# Substitutions in a minibinder against Protein Smg homolog

The target is Protein Smg homolog, from Betaproteobacteria.

Target sequence: MFDVLVYLYENYWQPDACPDHRQLSRKLSAVGFENEEIEDALSWLDGLATAAESHSGEQSAHALRVYSPMEQEHLGEASIGFVSFLESAGVLRAPMREMVIDRAMAIPAGPLAVEDLKIIVLMVFWSLGEEPDALILDELFVDDEDRLIH

Starting binder sequence: GPIVIIPLKRPAEGIVQFIRNAGLIPKNSGDPPGRLYVDIEYDPKRQILRAEMIGEMKEEDRTEENLEKMRLYMEETLELLYERVEEYEELNQ

A model of the two together, with the target as the first chain:
């Protein structure tokens, strides 16, 4: 599913630029993605809009997020550390952080690889119509030299 | 939510960042019925760390049983906070 998400990020500037699900599914199939992979990605994406609406509440900029045992098991230490790093760097505000966690918990298999978490972070920015600065983009793609985005 | 004041033995300008980096990762209480945040603030004039436990729970889930589960989760988180403070103070003296 993550290859589908990267394809969408690279080919559509924001969600409003995407065709409807039926049209999008046909295009992804024509590109060569398997139906199950497409369905998983599109189902996950539907939850992204819901997460954006649910996490509009105010949080203190000083609040430290305490991760539940289930979140710890599913995300893993590396992914939690990366989210915490982005928060400390001022990249993720509390609503965005909660979107990232929510969408990461929706991935069926855990613990989540940090590379997959980085794609989730990209898709959160994408869903809000926001583009990370160049330094953040480099951090998000540092482990995938074969997928240059320029 | 509950507020805790932790007196510090020495000036601790880096204590909040240390706690953020080390994390508060409760492992014993089971999954809480909601989310927990800790609002931590260092007061250099009083030489204290102030912590407020902020629990979020859906209204439909706010039963006596779930409130007790959240309370236990907050207790474990507070114990971890004290451990992080002790760790910081040992490393800086």

All structures and binding outcomes here are computed predictions, not measurements.

## I25Q and P26A

Can you tell whether I25Q with P26A improves predicted affinity? No, it holds about steady.

In a binder loop, Gln25 keeps isoleucine's contact with target Gln72, reaches Tyr67 and hydrogen-bonds to the Arg65 backbone. Binder Ala26, however, loses proline's contact with target Val66, so gain and loss may cancel. The starting design remains the template, the best design so far on which each step builds.

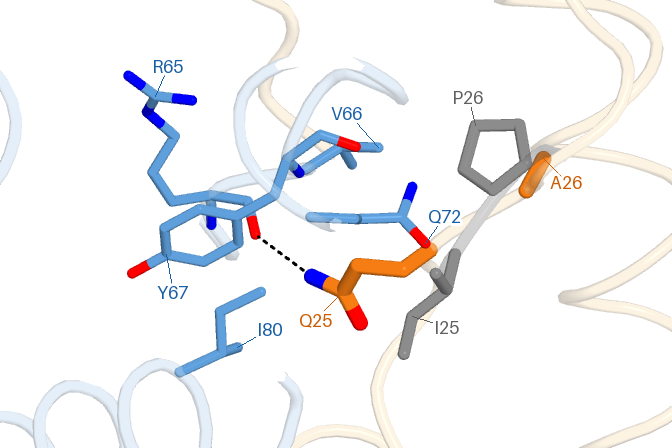
I25Q and P26A, with old side chains gray, new ones orange, and target residues including Arg65, Val66, Tyr67 and Gln72 blue. Only one of the repeated predictions is pictured each time, with dashes for its possible hydrogen bonds; the description keeps to bonds found in a majority of the models.

## L36F and V38S

Do L36F and V38S make the modelled association less stable? Yes, far less stable.

In the template, both positions lie in the binder's second strand and pair backbone to backbone with target Val66 and Leu64, respectively. The variant cannot be placed reliably, so disrupted pairing is only a possibility. Neither substitution is kept.

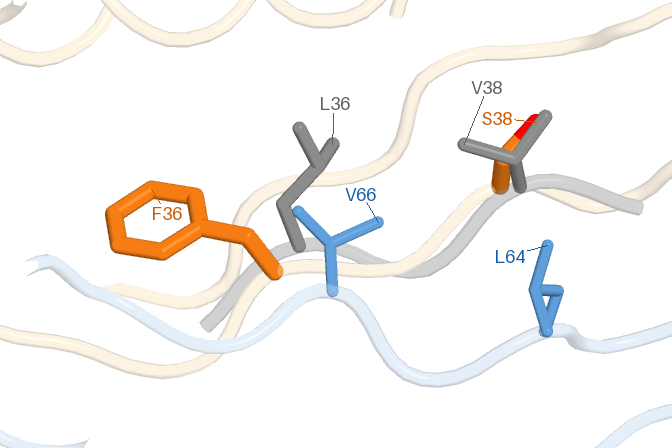
L36F and V38S beside target Leu64 and Val66.

## Y73F

What's the verdict on Y73F? Favorable: stronger predicted binding.

Tyr73, in the binder's second helix, touches target Val66 and hydrogen-bonds to the Ser68 backbone. Phenylalanine gives up that bond but lies against Val66, Tyr67, Ser68 and Pro69. The ring probably settles better without its hydroxyl, and Phe73 enters the template.

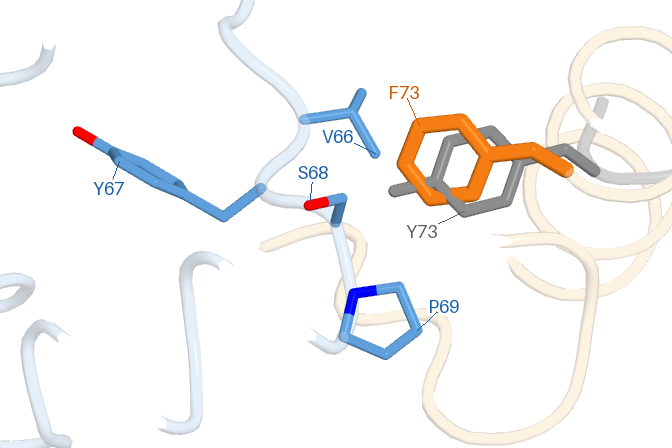
Y73F with target Val66, Tyr67, Ser68 and Pro69.

## L24Q and Y37L

Would you expect L24Q with Y37L to improve affinity? No, predicted affinity drops.

Binder loop residue 24 turns polar and shifts from target Leu64 to Val66. On the binder's second strand, Leu37 touches target Gln59 and Arg65 but cannot make tyrosine's hydrogen bond to Glu98. Either loss could matter, and the template stands.

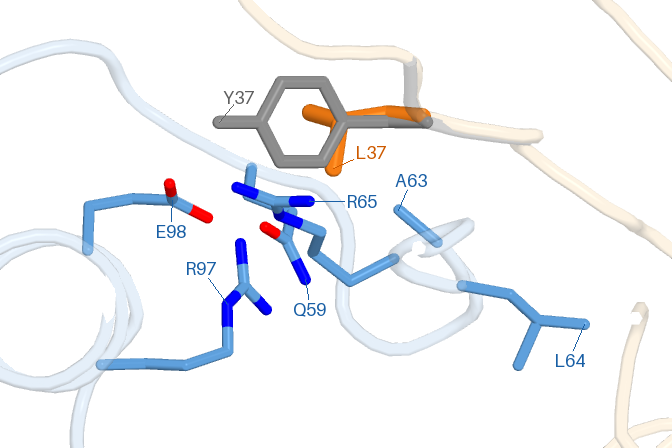
Y37L among target residues including Gln59, Arg65 and Glu98.

## D31S and I40L

Do D31S and I40L destabilize the predicted complex? No, it becomes more stable, and both are kept.

In the binder loop, Ser31 still touches target Met70 and bonds to its backbone, while shedding aspartate's contacts with Ser68 and Pro69. Binder strand residue 40 goes from grazing target His62 to grazing Leu64. A small, neutral residue may suit position 31, but this step cannot divide the credit.

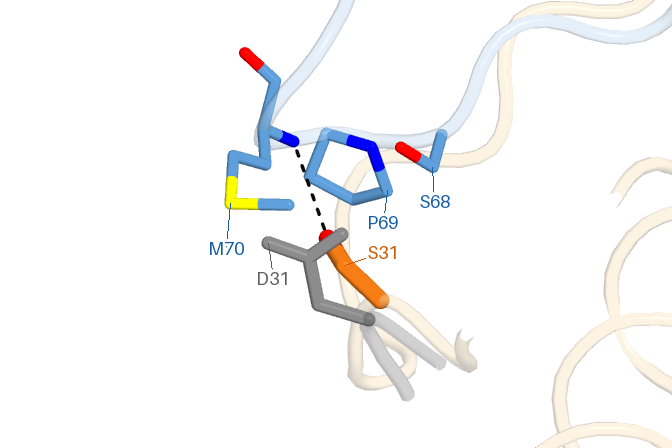
D31S beside target Ser68, Pro69 and Met70.

## Y37Q

How does binding fare with Y37Q? Indifferently: no real change is predicted.

Binder Tyr37 rests against target Gln59, Ala63, Arg65 and Glu98, hydrogen-bonding to the last. Glutamine instead bonds to Gln59 and Arg97, which may compensate for losing the ring on this polar patch. The template keeps tyrosine.

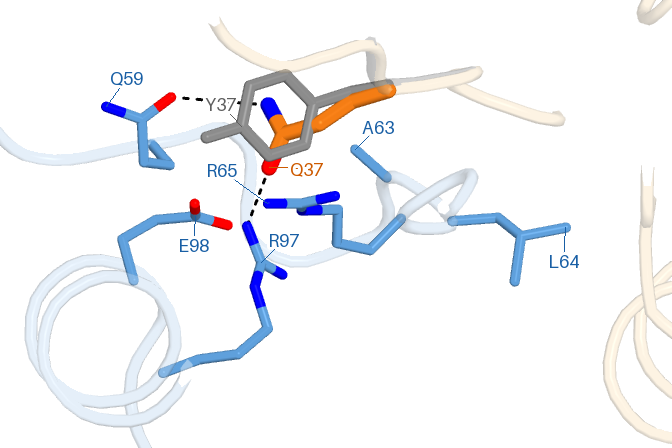
Y37Q with target residues including Gln59, Arg97 and Glu98.

## V38S

Could you say whether V38S alone improves affinity? No, predicted affinity is about level, and valine stays.

The binder strand bonds to target Leu64 through its backbone, which serine does too. This points to L36F as the likelier cause of the earlier large loss, although the template has since changed.

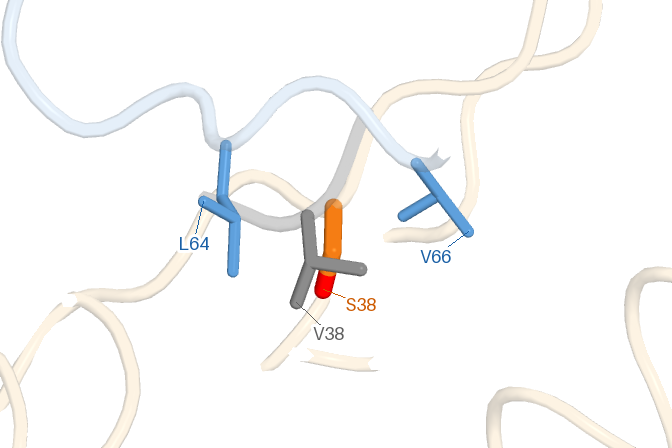
V38S near target Leu64 and Val66.

## I25P and G30P

Do I25P and G30P loosen the modelled association? No, it becomes more stable, and both join the template.

Before and after, these binder loop positions only brush target Gln72 and Pro69, respectively, so their contacts don't explain the gain. Proline restricts the backbone, and one or both may hold the loop in a suitable shape.

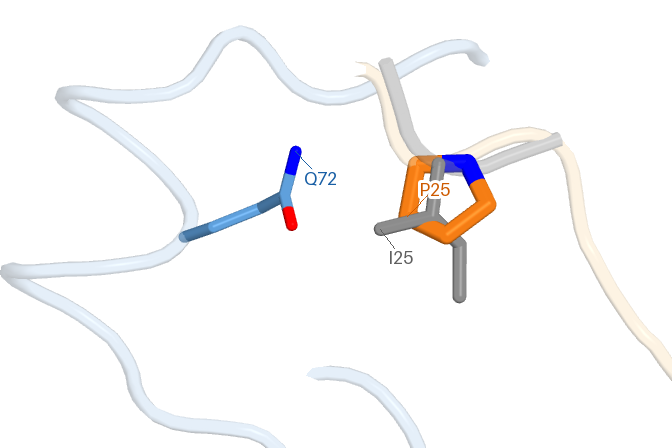
I25P beside target Gln72.

## L24Y and S31L

What's the verdict on L24Y with S31L? Unfavorable: much weaker predicted binding.

The template's loop residues Leu24 and Ser31 meet target Leu64 and Met70, respectively. Larger side chains might crowd these spots, but the variant yields no trustworthy arrangement to inspect. Both are dropped.

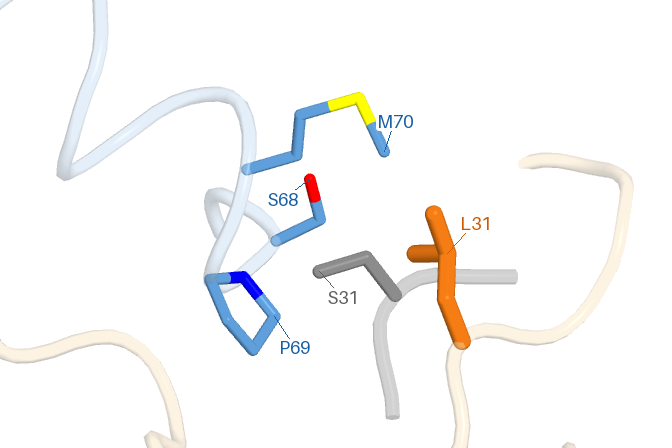
S31L with target Ser68, Pro69 and Met70.

## L36Y and F73Y

Can you judge whether L36Y with F73Y improves affinity? No, predicted affinity falls, and the template stands.

Binder Tyr36 keeps the strand's backbone bond to target Val66 but loses leucine's packing there. Binder Tyr73 bonds to the target backbone at Val66 and Ser68, yet leaves Tyr67. As with Y73F, nonpolar fit seems worth more here than added hydrogen bonds.

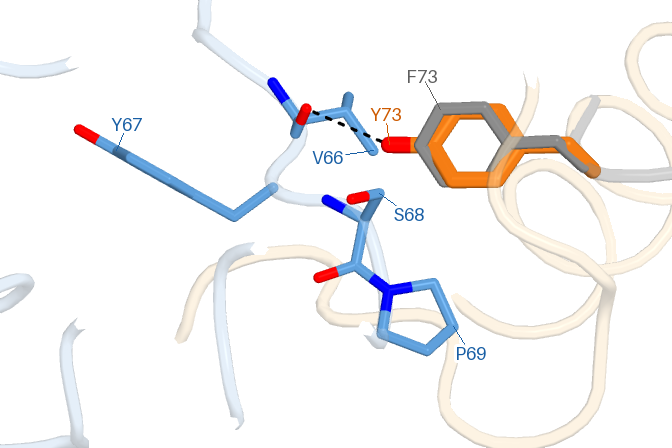
F73Y with target Val66, Tyr67, Ser68 and Pro69.

## S29Y

Does S29Y make the predicted association less stable? Yes, it does, so serine stays.

Either side chain at this binder loop position only skims target Pro69. Elsewhere, binder Tyr37 loses a hydrogen bond to target Gln59, but the local contacts offer no explanation.

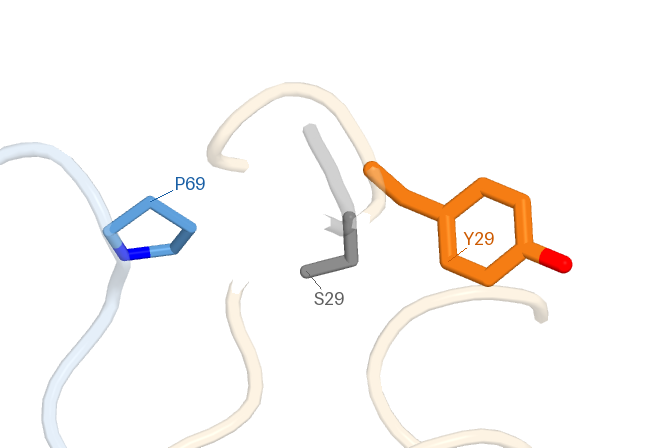
S29Y near target Pro69.

## L24K and F73W

How does binding respond to L24K with F73W? Unfavorably: it is predicted to weaken, and neither is kept.

Binder Lys24 finds no lasting partner where leucine met target Leu64. Binder Trp73 retains target Val66 and Ser68 but loses Tyr67. A charge may suit the first site poorly, and a larger ring the second.

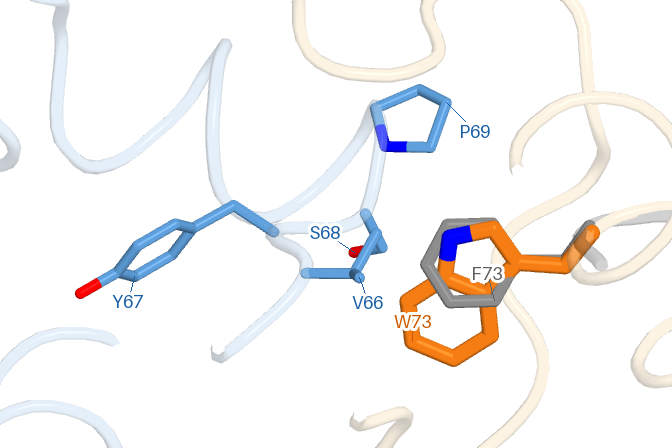
F73W beside target Val66, Tyr67, Ser68 and Pro69.

## P26S and T77F

Would you say P26S with T77F improves affinity? No, predicted affinity drops sharply.

Binder Ser26 loses proline's contact with target Val66 and its backbone bond to Gln72. Phe77, in the binder's second helix, reaches target Leu64 as well as Val66, while binder Leu24 loses Leu64. The bulky ring may displace its neighbors. The template is unchanged.

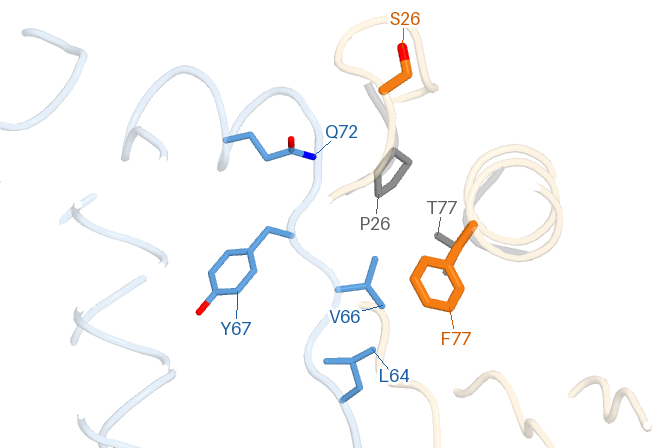
P26S and T77F with target Leu64, Val66, Tyr67 and Gln72.

## S31D and L36M

Do S31D and L36M destabilize the modelled complex? Yes, it is less stable, and both are set aside.

Binder Met36 preserves leucine's contacts with target Val66. Binder Asp31 regains a hydrogen bond to target Ser68 and contact with Pro69. The result fits a preference for serine despite its fewer contacts, though methionine may share the cost.

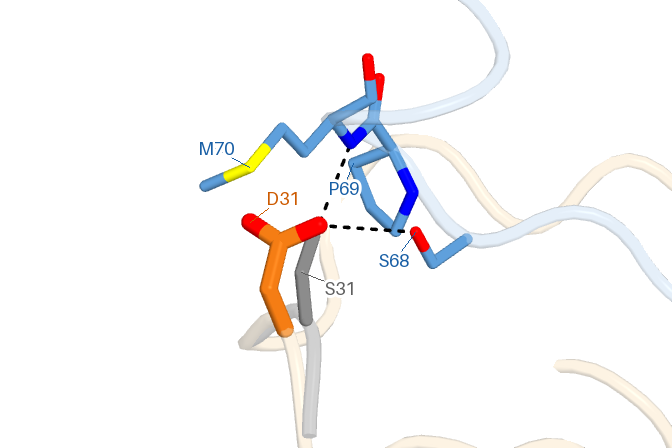
S31D near target Ser68, Pro69 and Met70.

## S31V and F73E

What's the verdict on S31V with F73E? Unfavorable: far weaker predicted binding, so the template stands.

No dependable binding geometry emerges. Binder Glu73 would put a charge where a ring covered target Val66, and binder Val31 would remove the hydroxyl near target Met70. Either could plausibly hurt.

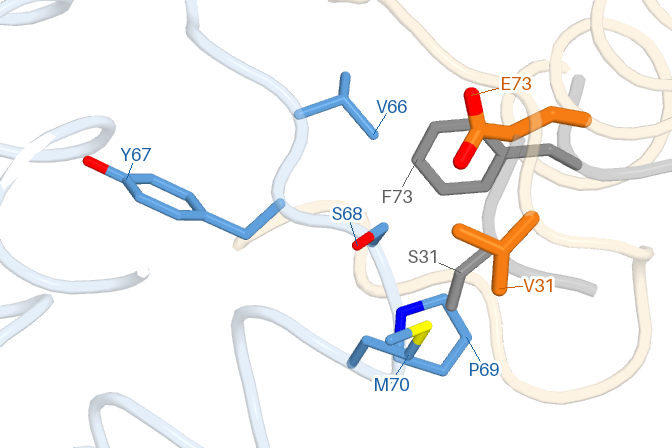
S31V and F73E along the target stretch from Val66 to Met70.

## P26V and V38Y

Can you tell whether P26V with V38Y improves affinity? No, predicted affinity falls steeply, and neither is kept.

Binder Val26 keeps the backbone bond to target Gln72 but moves from Val66 to Pro69. Binder Tyr38 still pairs with target Leu64 and now also touches Val66. Losing proline or crowding Val66 with a ring could be responsible.

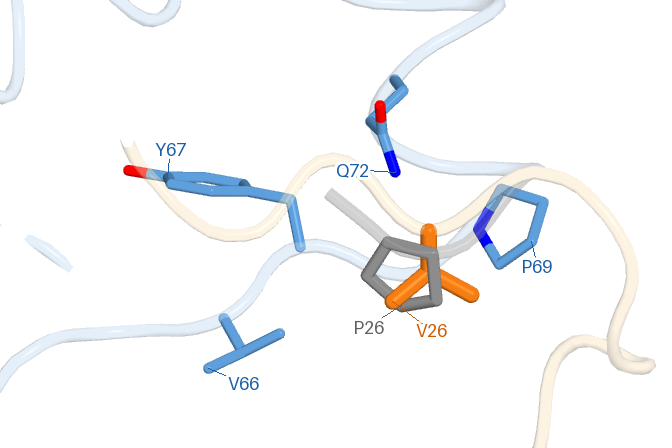
P26V with target Val66, Tyr67, Pro69 and Gln72.

## I19T

Does I19T make the association less stable? No, predicted stability is about the same.

In the binder's first helix, both isoleucine and threonine scarcely reach target Leu64, which probably explains the tolerance. Isoleucine stays.

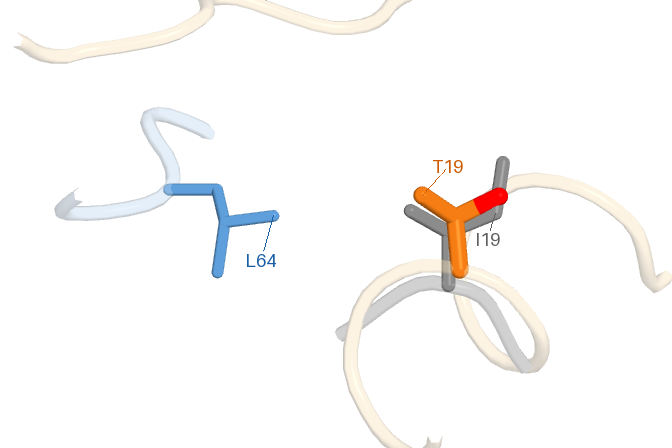
I19T near target Leu64.

## S31T and R35H

How does binding fare with S31T and R35H? Unfavorably: it is predicted to be weaker.

Binder Thr31 keeps serine's contacts with target Met70 and adds Ser68. On the binder's second strand, Arg35 hydrogen-bonds to target His55 and forms a salt bridge with Glu98. The shorter, mostly neutral histidine does neither, making it the likelier cause, though it is not tested alone. Neither substitution is kept.

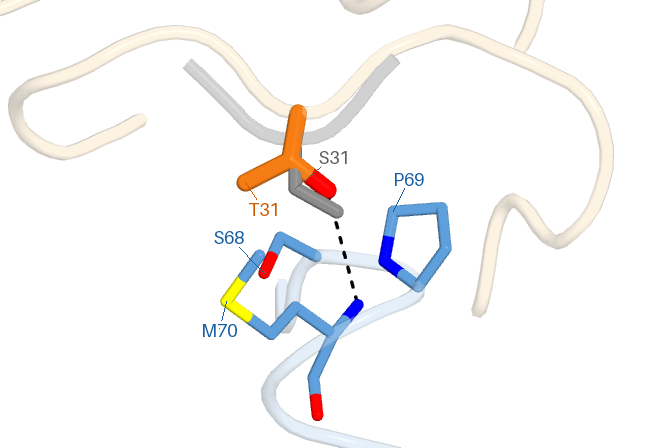
S31T beside target Ser68, Pro69 and Met70.

## What this target wants from a binder

The best design carries I25P, G30P, D31S, I40L and Y73F. It is predicted to bind far better than the start, with a confidently modelled interface.

Final sequence: GPIVIIPLKRPAEGIVQFIRNAGLPPKNSPSPPGRLYVDLEYDPKRQILRAEMIGEMKEEDRTEENLEKMRLFMEETLELLYERVEEYEELNQ

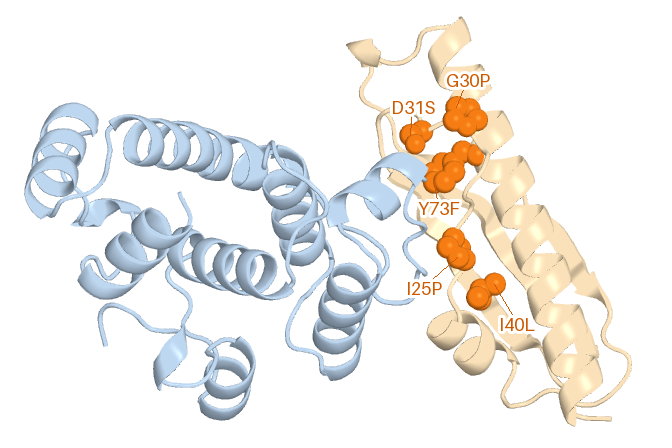
The whole final complex, with the target pale blue, the binder pale orange and side chains that differ from the start as orange spheres.

The predictions favor a binder strand whose residues 36 and 38 pair with the backbone of target Val66 and Leu64, with leucine at 36 and a compact valine or serine at 38. Binder Leu24, Pro26, Phe73 and Thr77 surround the same two nonpolar target residues. Phenylalanine over tyrosine at 73 is the one gain traced to a single substitution.

At the polar edge, they favor binder Arg35 reaching target His55 and Glu98, and a hydrogen-bonding tyrosine or glutamine at binder position 37. The preferred binder loop has Ser31 against target Met70 and prolines at 25 and 30, though these arrive in paired steps.

The predictions argue against tyrosine at binder position 29. With less certainty, since the evidence comes from pairs, they also discourage aromatic rings at 36, 38 and 77, a charge or larger ring at 73, anything bigger than serine at 31, and replacing Leu24 or Arg35.